# Designing a nanobody against an ArsR family regulator

The target is a bacterial DNA-binding transcriptional regulator of the ArsR family.

Target sequence: MRRTPKPMLLDLVFAALSDATRRGLLTRLIDGEATVGELAEPLQMSLPAVSKHLRVLEDAGLLRRRINGRTHYITANPKPLHEAVNWIERHRQMWEGSFDKPASLVERAPPETPAGETGTPEMA

Starting nanobody, numbered sequentially along the chain: QVQLVESGGGLVRTGGSLRLSCAASGSTSYVVNFKWYRQAPGLQREWIATIRRFLGNDYASSVEGRFTGSRENEETVYLYLNNLEPEDTAVYYCEVFNFRSEDTYWGQGTQVTVSS

Modelled complex:
């Protein structure tokens, strides 16, 4: 058995986001910095369980940790999310462009939809 | 299963420098970031650095500016300890998290002793 291919950052970000608890943690962090205890309290989870979720997010680069004494302060880091958003948006545009291709010139004036820009399914 | 081996500790004088290393082996494909901790006698273990694969490193305020981490490759990292002071005397540990198994692994530690 040779080495397993190493994950790309995009793989880690999507894996981290696949869990509802982790998405909730990120949503809470949009409202500002929090301690691990503050994040854990509304979840009714043990601190070790919350810490494991936070470590998954941290290793995907989606949060940063600042330590002052024994207290860990957590903030969201949106940079790695940018890659996931770009991938999703790029593919959404391709798919909608394919579906929106010249079905009609008079069909709604929705320039938001890149109707047939290259005239073809630009991105698969 | 990930095994970690720290090395590079030793005895140095105040103002001296050391390079610690941490080598991971085993199932390392999903080991992304390395963390360095230290534990001085009678104190709790203290986080001091995170060496990241995809983003910049982070350091505790107590060591920022004096300690610098780097990656040799995906399985080995270094921590350069500069301008050492007696208060830096501790056992230094590295720690990794396997993103797939969600398990944490620690090395056995390497002793750093800074004499006056």
């Amino acid at each position: 058995m040779r080495r397993t291919p190493k994950p790309m950052l995009l793989d880690l970000v999507f894996a981290a986001l696949s869990d509802a608890t982790r998405r909730g943690l990120l949503t809470r962090l949009i409202d500002g910095e929090a301690t691990v205890g503050e994040l854990a309290e509304p979840l009714q989870m043990s601190l070790p369980a919350v810490s494991k979720h936070l470590r998954v997010l941290e290793d995907a680069g989606l949060l940063r940790r600042r330590i002052n004494g024994r207290t860990h302060y957590i903030t969201a880091n949106p940079k790695p999310l940018h890659e996931a958003v770009n991938w999703i948006e790029r593919h959404r545009q391709m798919w909608e462009g394919s579906f929106d291709k010249p079905a009609s010139l008079v069909e709604r004036a929705p320039p938001e939809t890149p109707a047939g820009e290259t005239g073809t399914p630009e991105m698969a | 299963q990930v095994q970690l081996v720290e090395s590079g500790g030793g005895l140095v004088r105040t103002g001296g420098s050391l390079r610690l290393s941490c080598a991971a082996s085993g199932s390392t494909s999903y080991v992304v970031n390395f963390k360095w901790y230290r534990q001085a006698p009678g104190l709790q273990r203290e986080w001091i650095a995170t060496i990241r694969r995809f983003l910049g490193n982070d350091y505790a305020s107590s060591v920022e500016g004096r300690f610098t981490g780097s990656r040799e490759n995906e399985e080995t990292v270094y921590l350069y300890l500069n301008n050492l002071e007696p208060e830096d005397t501790a056992v230094y540990y590295c720690e990794v998290f396997n993103f797939r198994s969600e398990d944490t692994y620690w090395g056995q530690g390497t002793q750093v002793t800074v004499s006056s």

All structures here are computed, as is every verdict on whether a change strengthens, weakens or maintains binding; nothing was measured.

## CDR2 and its neighbors

The first design, Arg53Glu/Phe54Tyr, has lower predicted affinity than the starting nanobody, which remains the incumbent. In CDR2, Tyr54 keeps the phenylalanine's contacts with target Met8, Leu9 and Leu12 and adds a hydrogen bond to the backbone of target Pro7. Glu53, however, gives up the arginine's bond to that backbone, and framework Glu75 loses its salt bridge to target Lys6. These losses may outweigh the gains, which include a salt bridge from binder Glu102 to target Arg22.

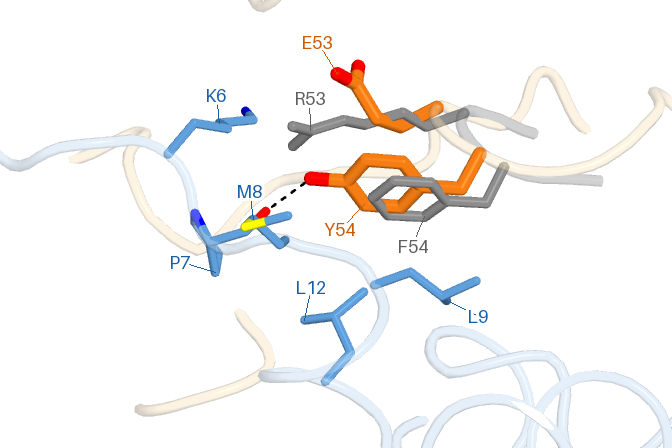
Arg53Glu/Phe54Tyr beside target Lys6, Pro7, Met8, Leu9 and Leu12, with old side chains gray, new ones orange and target residues blue. The close-ups each come from a single predicted structure, whose polar contacts are dashed; a bond that most other predictions lack is treated as absent in the text.

Arg52Ser/Phe97Leu leaves predicted affinity about the same, and the incumbent stays. Binder Arg52 only grazes target Glu58, so serine has little to lose. In CDR3, Leu97 lies against target Arg55 and Val56 just as phenylalanine does, suggesting that this contact does not require an aromatic ring.

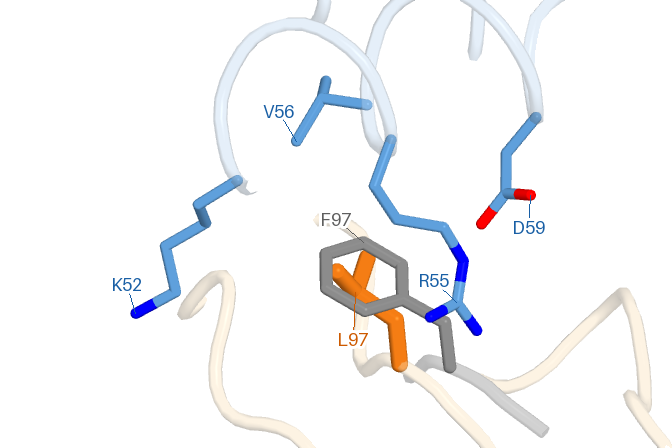
Phe97Leu near target Lys52, Arg55, Val56 and Asp59.

Asn33Asp/Thr50Ile/Phe54His is computed to be strongly unfavorable, and the complex cannot be modelled reliably. In the incumbent, Asn33 of CDR1 hydrogen-bonds to target Asp59, so aspartate would bring two negative charges together. Histidine would also put a more polar ring against target Met8, Leu9 and Leu12. Either could be responsible, and although binder Thr50 has no lasting target contact, its change cannot be excluded.

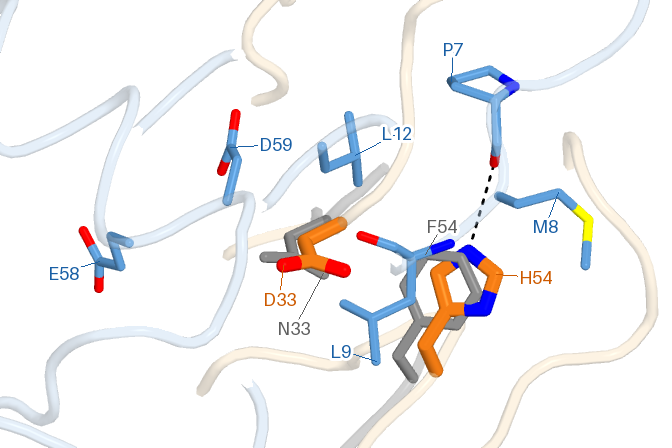
Asn33Asp and Phe54His with target Met8, Leu9, Leu12, Glu58 and Asp59.

Leu55Phe/Glu95Leu is expected to reduce affinity and is set aside. Leu55 in CDR2 touches target Gly61, and the larger phenylalanine also reaches target Leu9, Ala60 and Pro80. In CDR3, however, Leu95 cannot form the glutamate's salt bridge to target Arg55, and binder Lys35 stops resting against that arginine. The extra nonpolar contact apparently does not repay the lost charge pair.

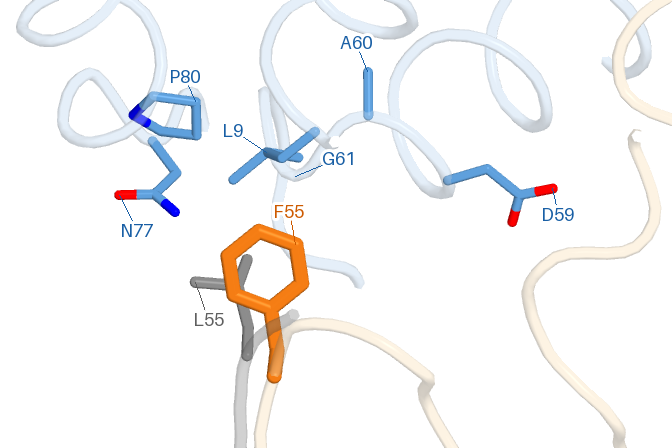
Leu55Phe near target Leu9, Ala60, Gly61 and Pro80.

## CDR1 and CDR3 along the target's helices

Val32Ile/Phe99Gly is computed to be favorable and becomes the incumbent. Ile32 in CDR1 keeps the valine's contact with target Leu12. Gly99 in CDR3 retains only a faint touch of the patch that phenylalanine covers: target Leu12, Ala15, Val56, Asp59 and Ala60. The nanobody shifts, and its Tyr30 leaves target Pro7 for Met8 and Asp11, hydrogen-bonding to the latter. The new position may compensate for the missing ring, but the contacts do not clearly explain the gain.

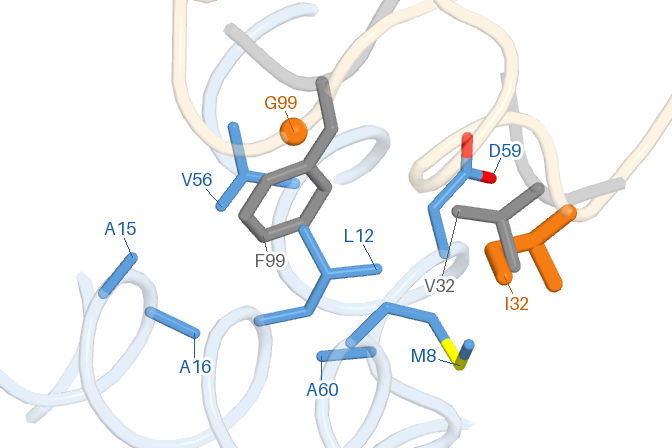
Val32Ile/Phe99Gly with target Leu12, Ala15, Val56, Asp59 and Ala60.

With Tyr30Arg/Phe97Arg, predicted affinity is far lower, and no dependable binding arrangement emerges. The incumbent's Tyr30 lies against target Met8, Asp11 and Leu12, while its Phe97 meets target Lys52, Arg55 and Val56. Both changes put charge on partly nonpolar surfaces, and Arg97 would probably be repelled by its two basic neighbors.

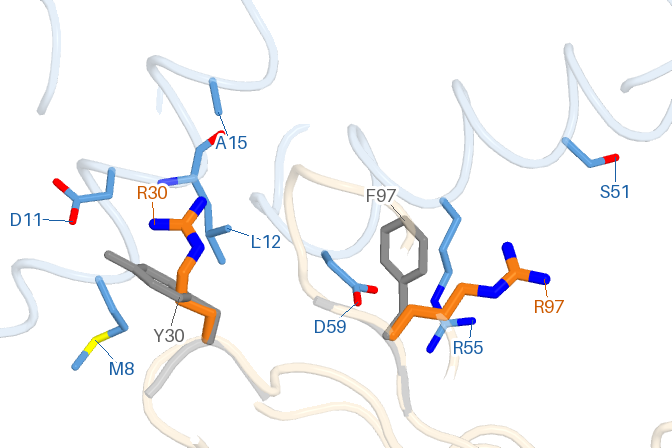
Tyr30Arg/Phe97Arg laid onto the incumbent's pose, with target Met8, Asp11, Leu12 and Arg55.

Asn33His/Phe54Leu is expected to reduce affinity sharply, again leaving the nanobody's placement uncertain. Histidine can donate a hydrogen bond, but its ring may not fit where binder Asn33 meets target Asp59. Leucine also removes the CDR2 aromatic ring that now rests on target Leu9.

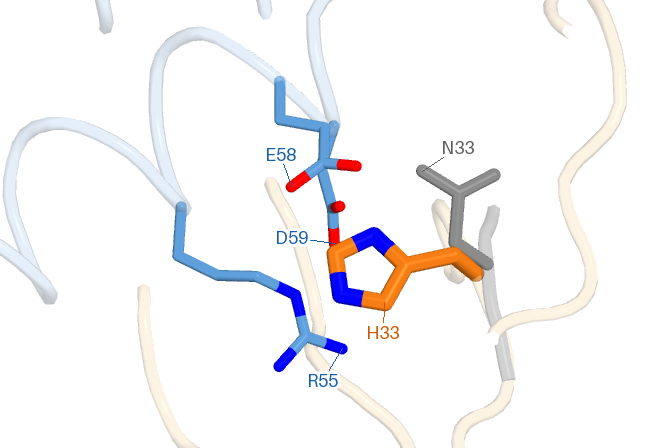
Asn33His laid onto the incumbent's pose, beside target Arg55, Glu58 and Asp59.

Gly99Phe/Arg100Ala is expected to enhance affinity and takes over as incumbent. The restored phenylalanine again covers target Leu12, Ala15, Val56, Asp59 and Ala60, while Ala100 gives up the arginine's salt bridge to target Asp11 and its contact with Leu12. The nanobody shifts once more: its Tyr30 returns to target Pro7, and its Arg53 bonds to that proline's backbone. Burying the ring plausibly outweighs the lost bridge. Only Val32Ile/Arg100Ala now separates the incumbent from the start, so the earlier gain need not reflect a preference for glycine.

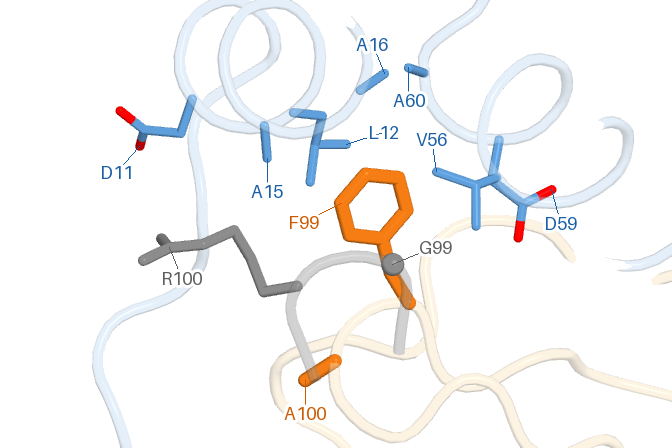
Gly99Phe/Arg100Ala with target Asp11, Leu12, Ala15, Val56, Asp59 and Ala60.

## Around target Arg55, Glu58 and Asp59

Predicted affinity is much lower for Tyr30His/Lys35Ser/Arg53Gln. His30 still touches target Pro7 but lacks the tyrosine's contact with Leu12, and Gln53 loses the bond to the target backbone. Ser35 is too short to replace the lysine's salt bridge to target Glu58 or its contact with Arg55. Removing binder Lys35 should ease repulsion from target Arg55 and Arg65, but any relief seems small beside the combined losses.

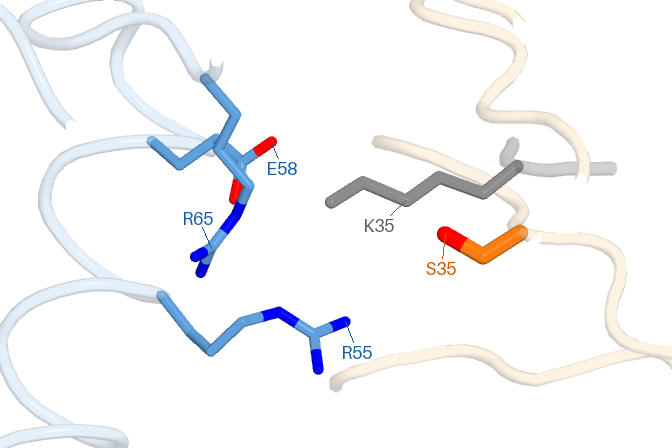
Lys35Ser beside target Arg55, Glu58 and Arg65.

Tyr30Ile/Leu55Tyr/Phe97Ile is computed to be highly unfavorable and yields no trustworthy model of the complex. It removes the binder's rings from target Pro7 and Leu12 and from target Lys52, Arg55 and Val56, while adding one beside target Gly61. Since leucine is tolerated at binder position 97 in an earlier design, isoleucine's branching near the backbone could matter, though the other two changes may equally be the cause.

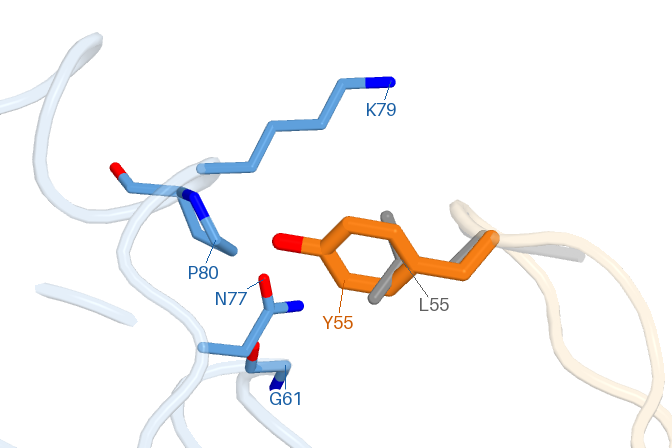
Leu55Tyr laid onto the incumbent's pose, near target Gly61, Asn77, Lys79 and Pro80.

For Asn33Arg/Phe97Ser, predicted affinity falls steeply and the binding geometry is unresolved. Arginine complements the charge of target Asp59, but it is much longer than asparagine and would lie near target Arg55. Serine meanwhile would leave target Val56 and the hydrocarbon stems of Lys52 and Arg55 less covered.

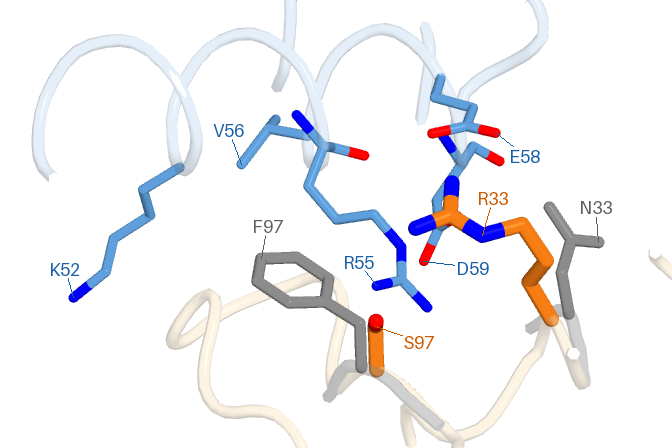
Asn33Arg/Phe97Ser laid onto the incumbent's pose, with target Lys52, Arg55, Val56 and Asp59.

Asn33Val/Lys35Leu is expected to weaken binding greatly, and it too cannot be placed with confidence. Neither nonpolar side chain can supply the hydrogen bond to target Asp59 or the salt bridge to target Glu58. Covering carboxylates without offering polar partners is generally costly, which probably applies here.

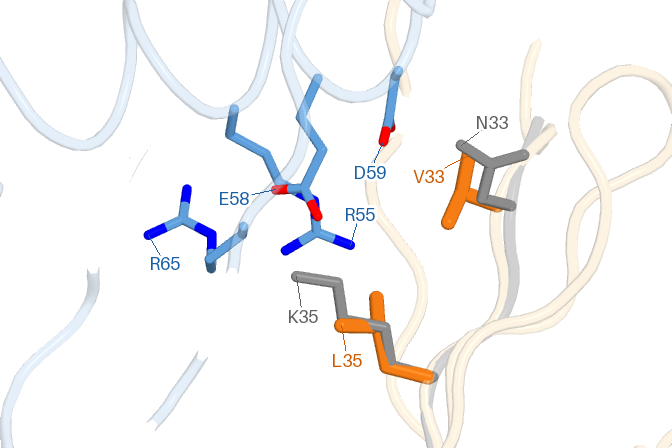
Asn33Val/Lys35Leu laid onto the incumbent's pose, with target Arg55, Glu58, Asp59 and Arg65.

## Around the target's N-terminal loop

Ser29Tyr/Phe54Tyr/Leu55Gln gives higher predicted affinity and becomes the incumbent. Whereas Ser29 in CDR1 touches target Thr4, tyrosine lies along target Pro5, Lys6 and Pro7, whose proline rings suit an aromatic partner. Tyr54 keeps its contacts with target Met8, Leu9 and Leu12 and hydrogen-bonds to the Pro7 backbone as binder Arg53 lets go. Gln55 merely skims the surface around target Gly61. The added contact along the loop is a plausible source of the gain, but Phe54Tyr also appears in the unfavorable first design and cannot be credited alone.

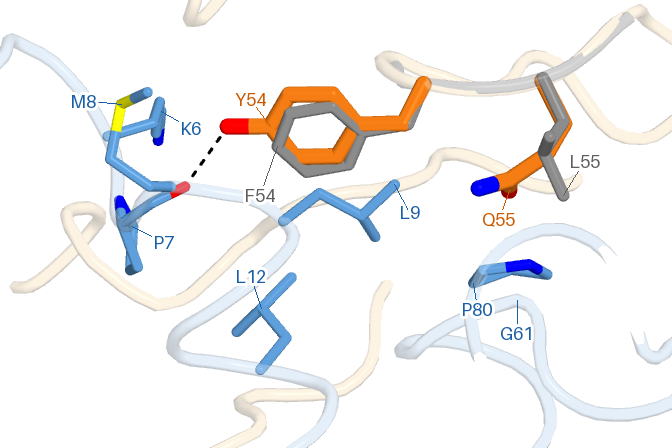
Phe54Tyr and Leu55Gln with target Pro7, Met8, Leu9, Leu12 and Gly61.

Ile32Leu/Phe97Trp is computed to be very unfavorable, with no reliable docked structure. The incumbent's Ile32 fits against target Pro7 and Leu12, and its Phe97 against target Arg55 and Val56. Both replacements stay hydrophobic, so shape is the likelier problem: leucine branches differently, and tryptophan may be too large.

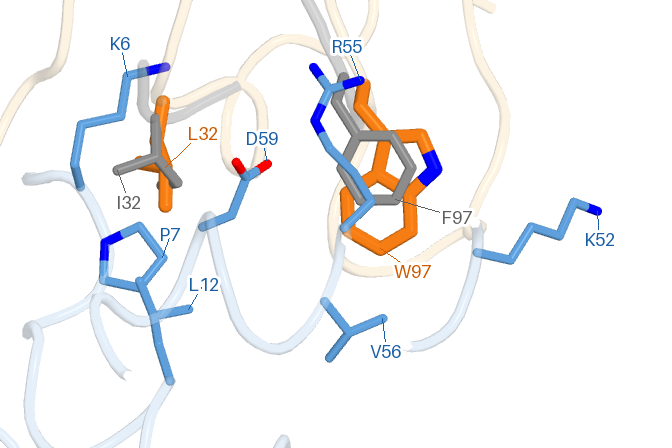
Ile32Leu/Phe97Trp with target Pro7, Leu12, Arg55 and Val56.

Predicted affinity is far lower with Ile32Tyr/Phe99Val. Tyr32 adds target Lys6 to the isoleucine's contacts, and binder Tyr29 gains hydrogen bonds to the loop, but binder Glu75 loses its salt bridge to Lys6. Val99 touches only target Asp59, uncovering Leu12, Ala15, Val56 and Ala60. That loss may contribute, yet glycine at this position is tolerated in a shifted complex that still has binder Arg100, so size alone is not the explanation.

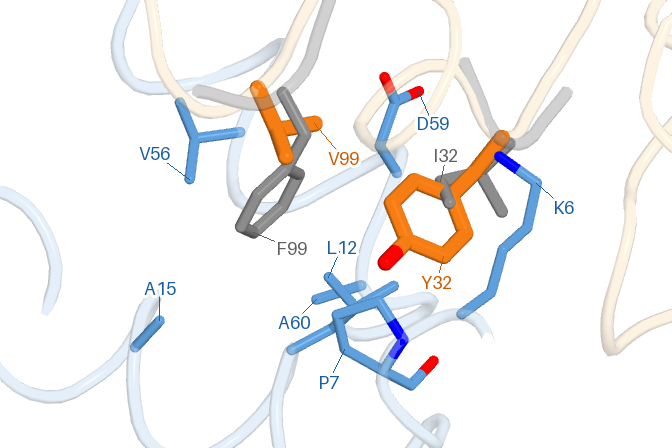
Ile32Tyr/Phe99Val with target Lys6, Pro7, Leu12, Ala15, Val56 and Asp59.

Tyr29Arg/Asn33Met is expected to reduce affinity severely, and the modelled placement is unreliable. Arginine replaces the ring lying along target Pro5 to Pro7 and brings positive charge near target Lys6. Methionine cannot reproduce the asparagine's hydrogen bond to target Asp59. Either could account for the result.

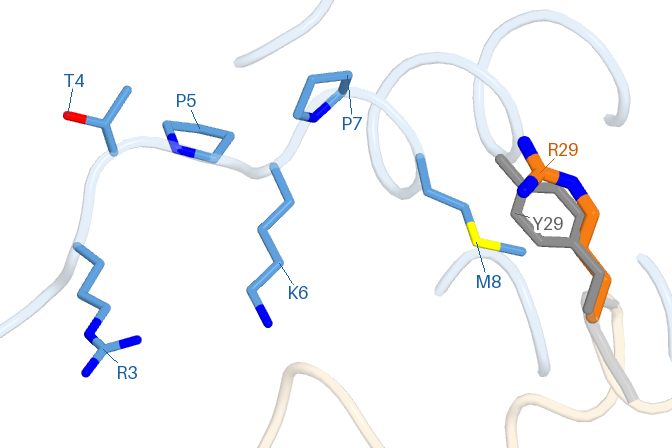
Tyr29Arg beside target Arg3, Thr4, Pro5, Lys6 and Pro7.

Tyr29Phe/Tyr54Asn is computed to be strongly unfavorable. Asn54 loses the tyrosine's nonpolar contacts and its bond to the backbone of target Pro7, although binder Arg53 resumes bonding there. The nanobody shifts, Phe29 only brushes target Thr4, and binder Glu75 parts from target Lys6. Losing the ring at position 54 may unseat the neighboring contacts, so this design does not establish a need for the Tyr29 hydroxyl.

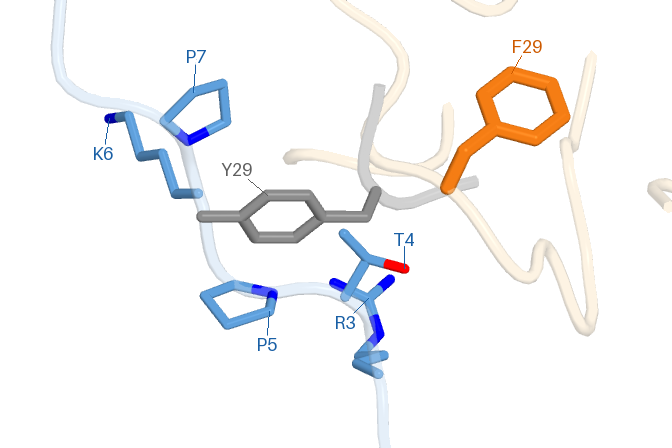
Tyr29Phe beside target Thr4, Pro5, Lys6 and Pro7.

## What the target wants from a binder

The best design carries Ser29Tyr/Val32Ile/Phe54Tyr/Leu55Gln/Arg100Ala. Its interface is modelled confidently, and its predicted affinity is far higher than that of the start.

Final nanobody: QVQLVESGGGLVRTGGSLRLSCAASGSTYYVINFKWYRQAPGLQREWIATIRRYQGNDYASSVEGRFTGSRENEETVYLYLNNLEPEDTAVYYCEVFNFASEDTYWGQGTQVTVSS

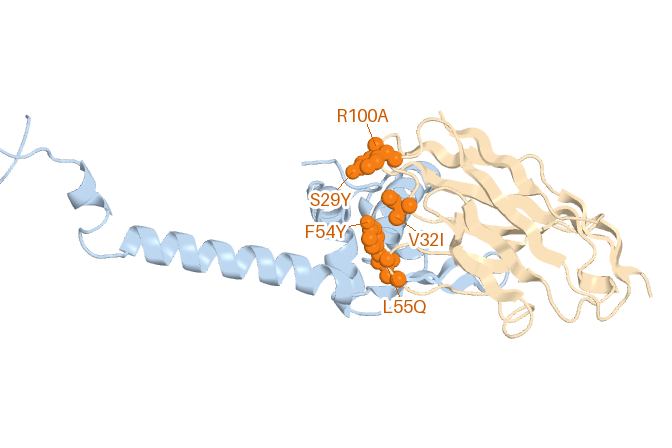
The whole final complex, with the target pale blue, the nanobody pale orange and side chains that differ from the start as orange spheres.

Because the changes come in groups, individual preferences are inferences. Along the target's stretch from Pro5 to Leu12, the predictions favor tyrosines at binder positions 29, 30 and 54, with isoleucine at 32. Binder Thr28 and Val31 add backbone hydrogen bonds to target Lys6, and binder Glu75 pairs with its charge. On the helices, they favor Phe99 over target Leu12, Ala15, Val56 and Ala60, and phenylalanine or leucine at binder position 97 against target Arg55 and Val56.

The predictions also favor keeping the polar partners: binder Asn33 for target Asp59, binder Lys35 for target Glu58, and binder Glu95 for target Arg55. Every design that replaces Asn33 lacks a reliable complex, though each also carries another change. Binder positions 52, 55 and 100 appear more forgiving.

The changes to avoid, on these predictions, are those that strip the polar partners, replace the ring at binder position 54 with a smaller side chain, or put a charged, small polar, beta-branched or oversized residue at binder position 97.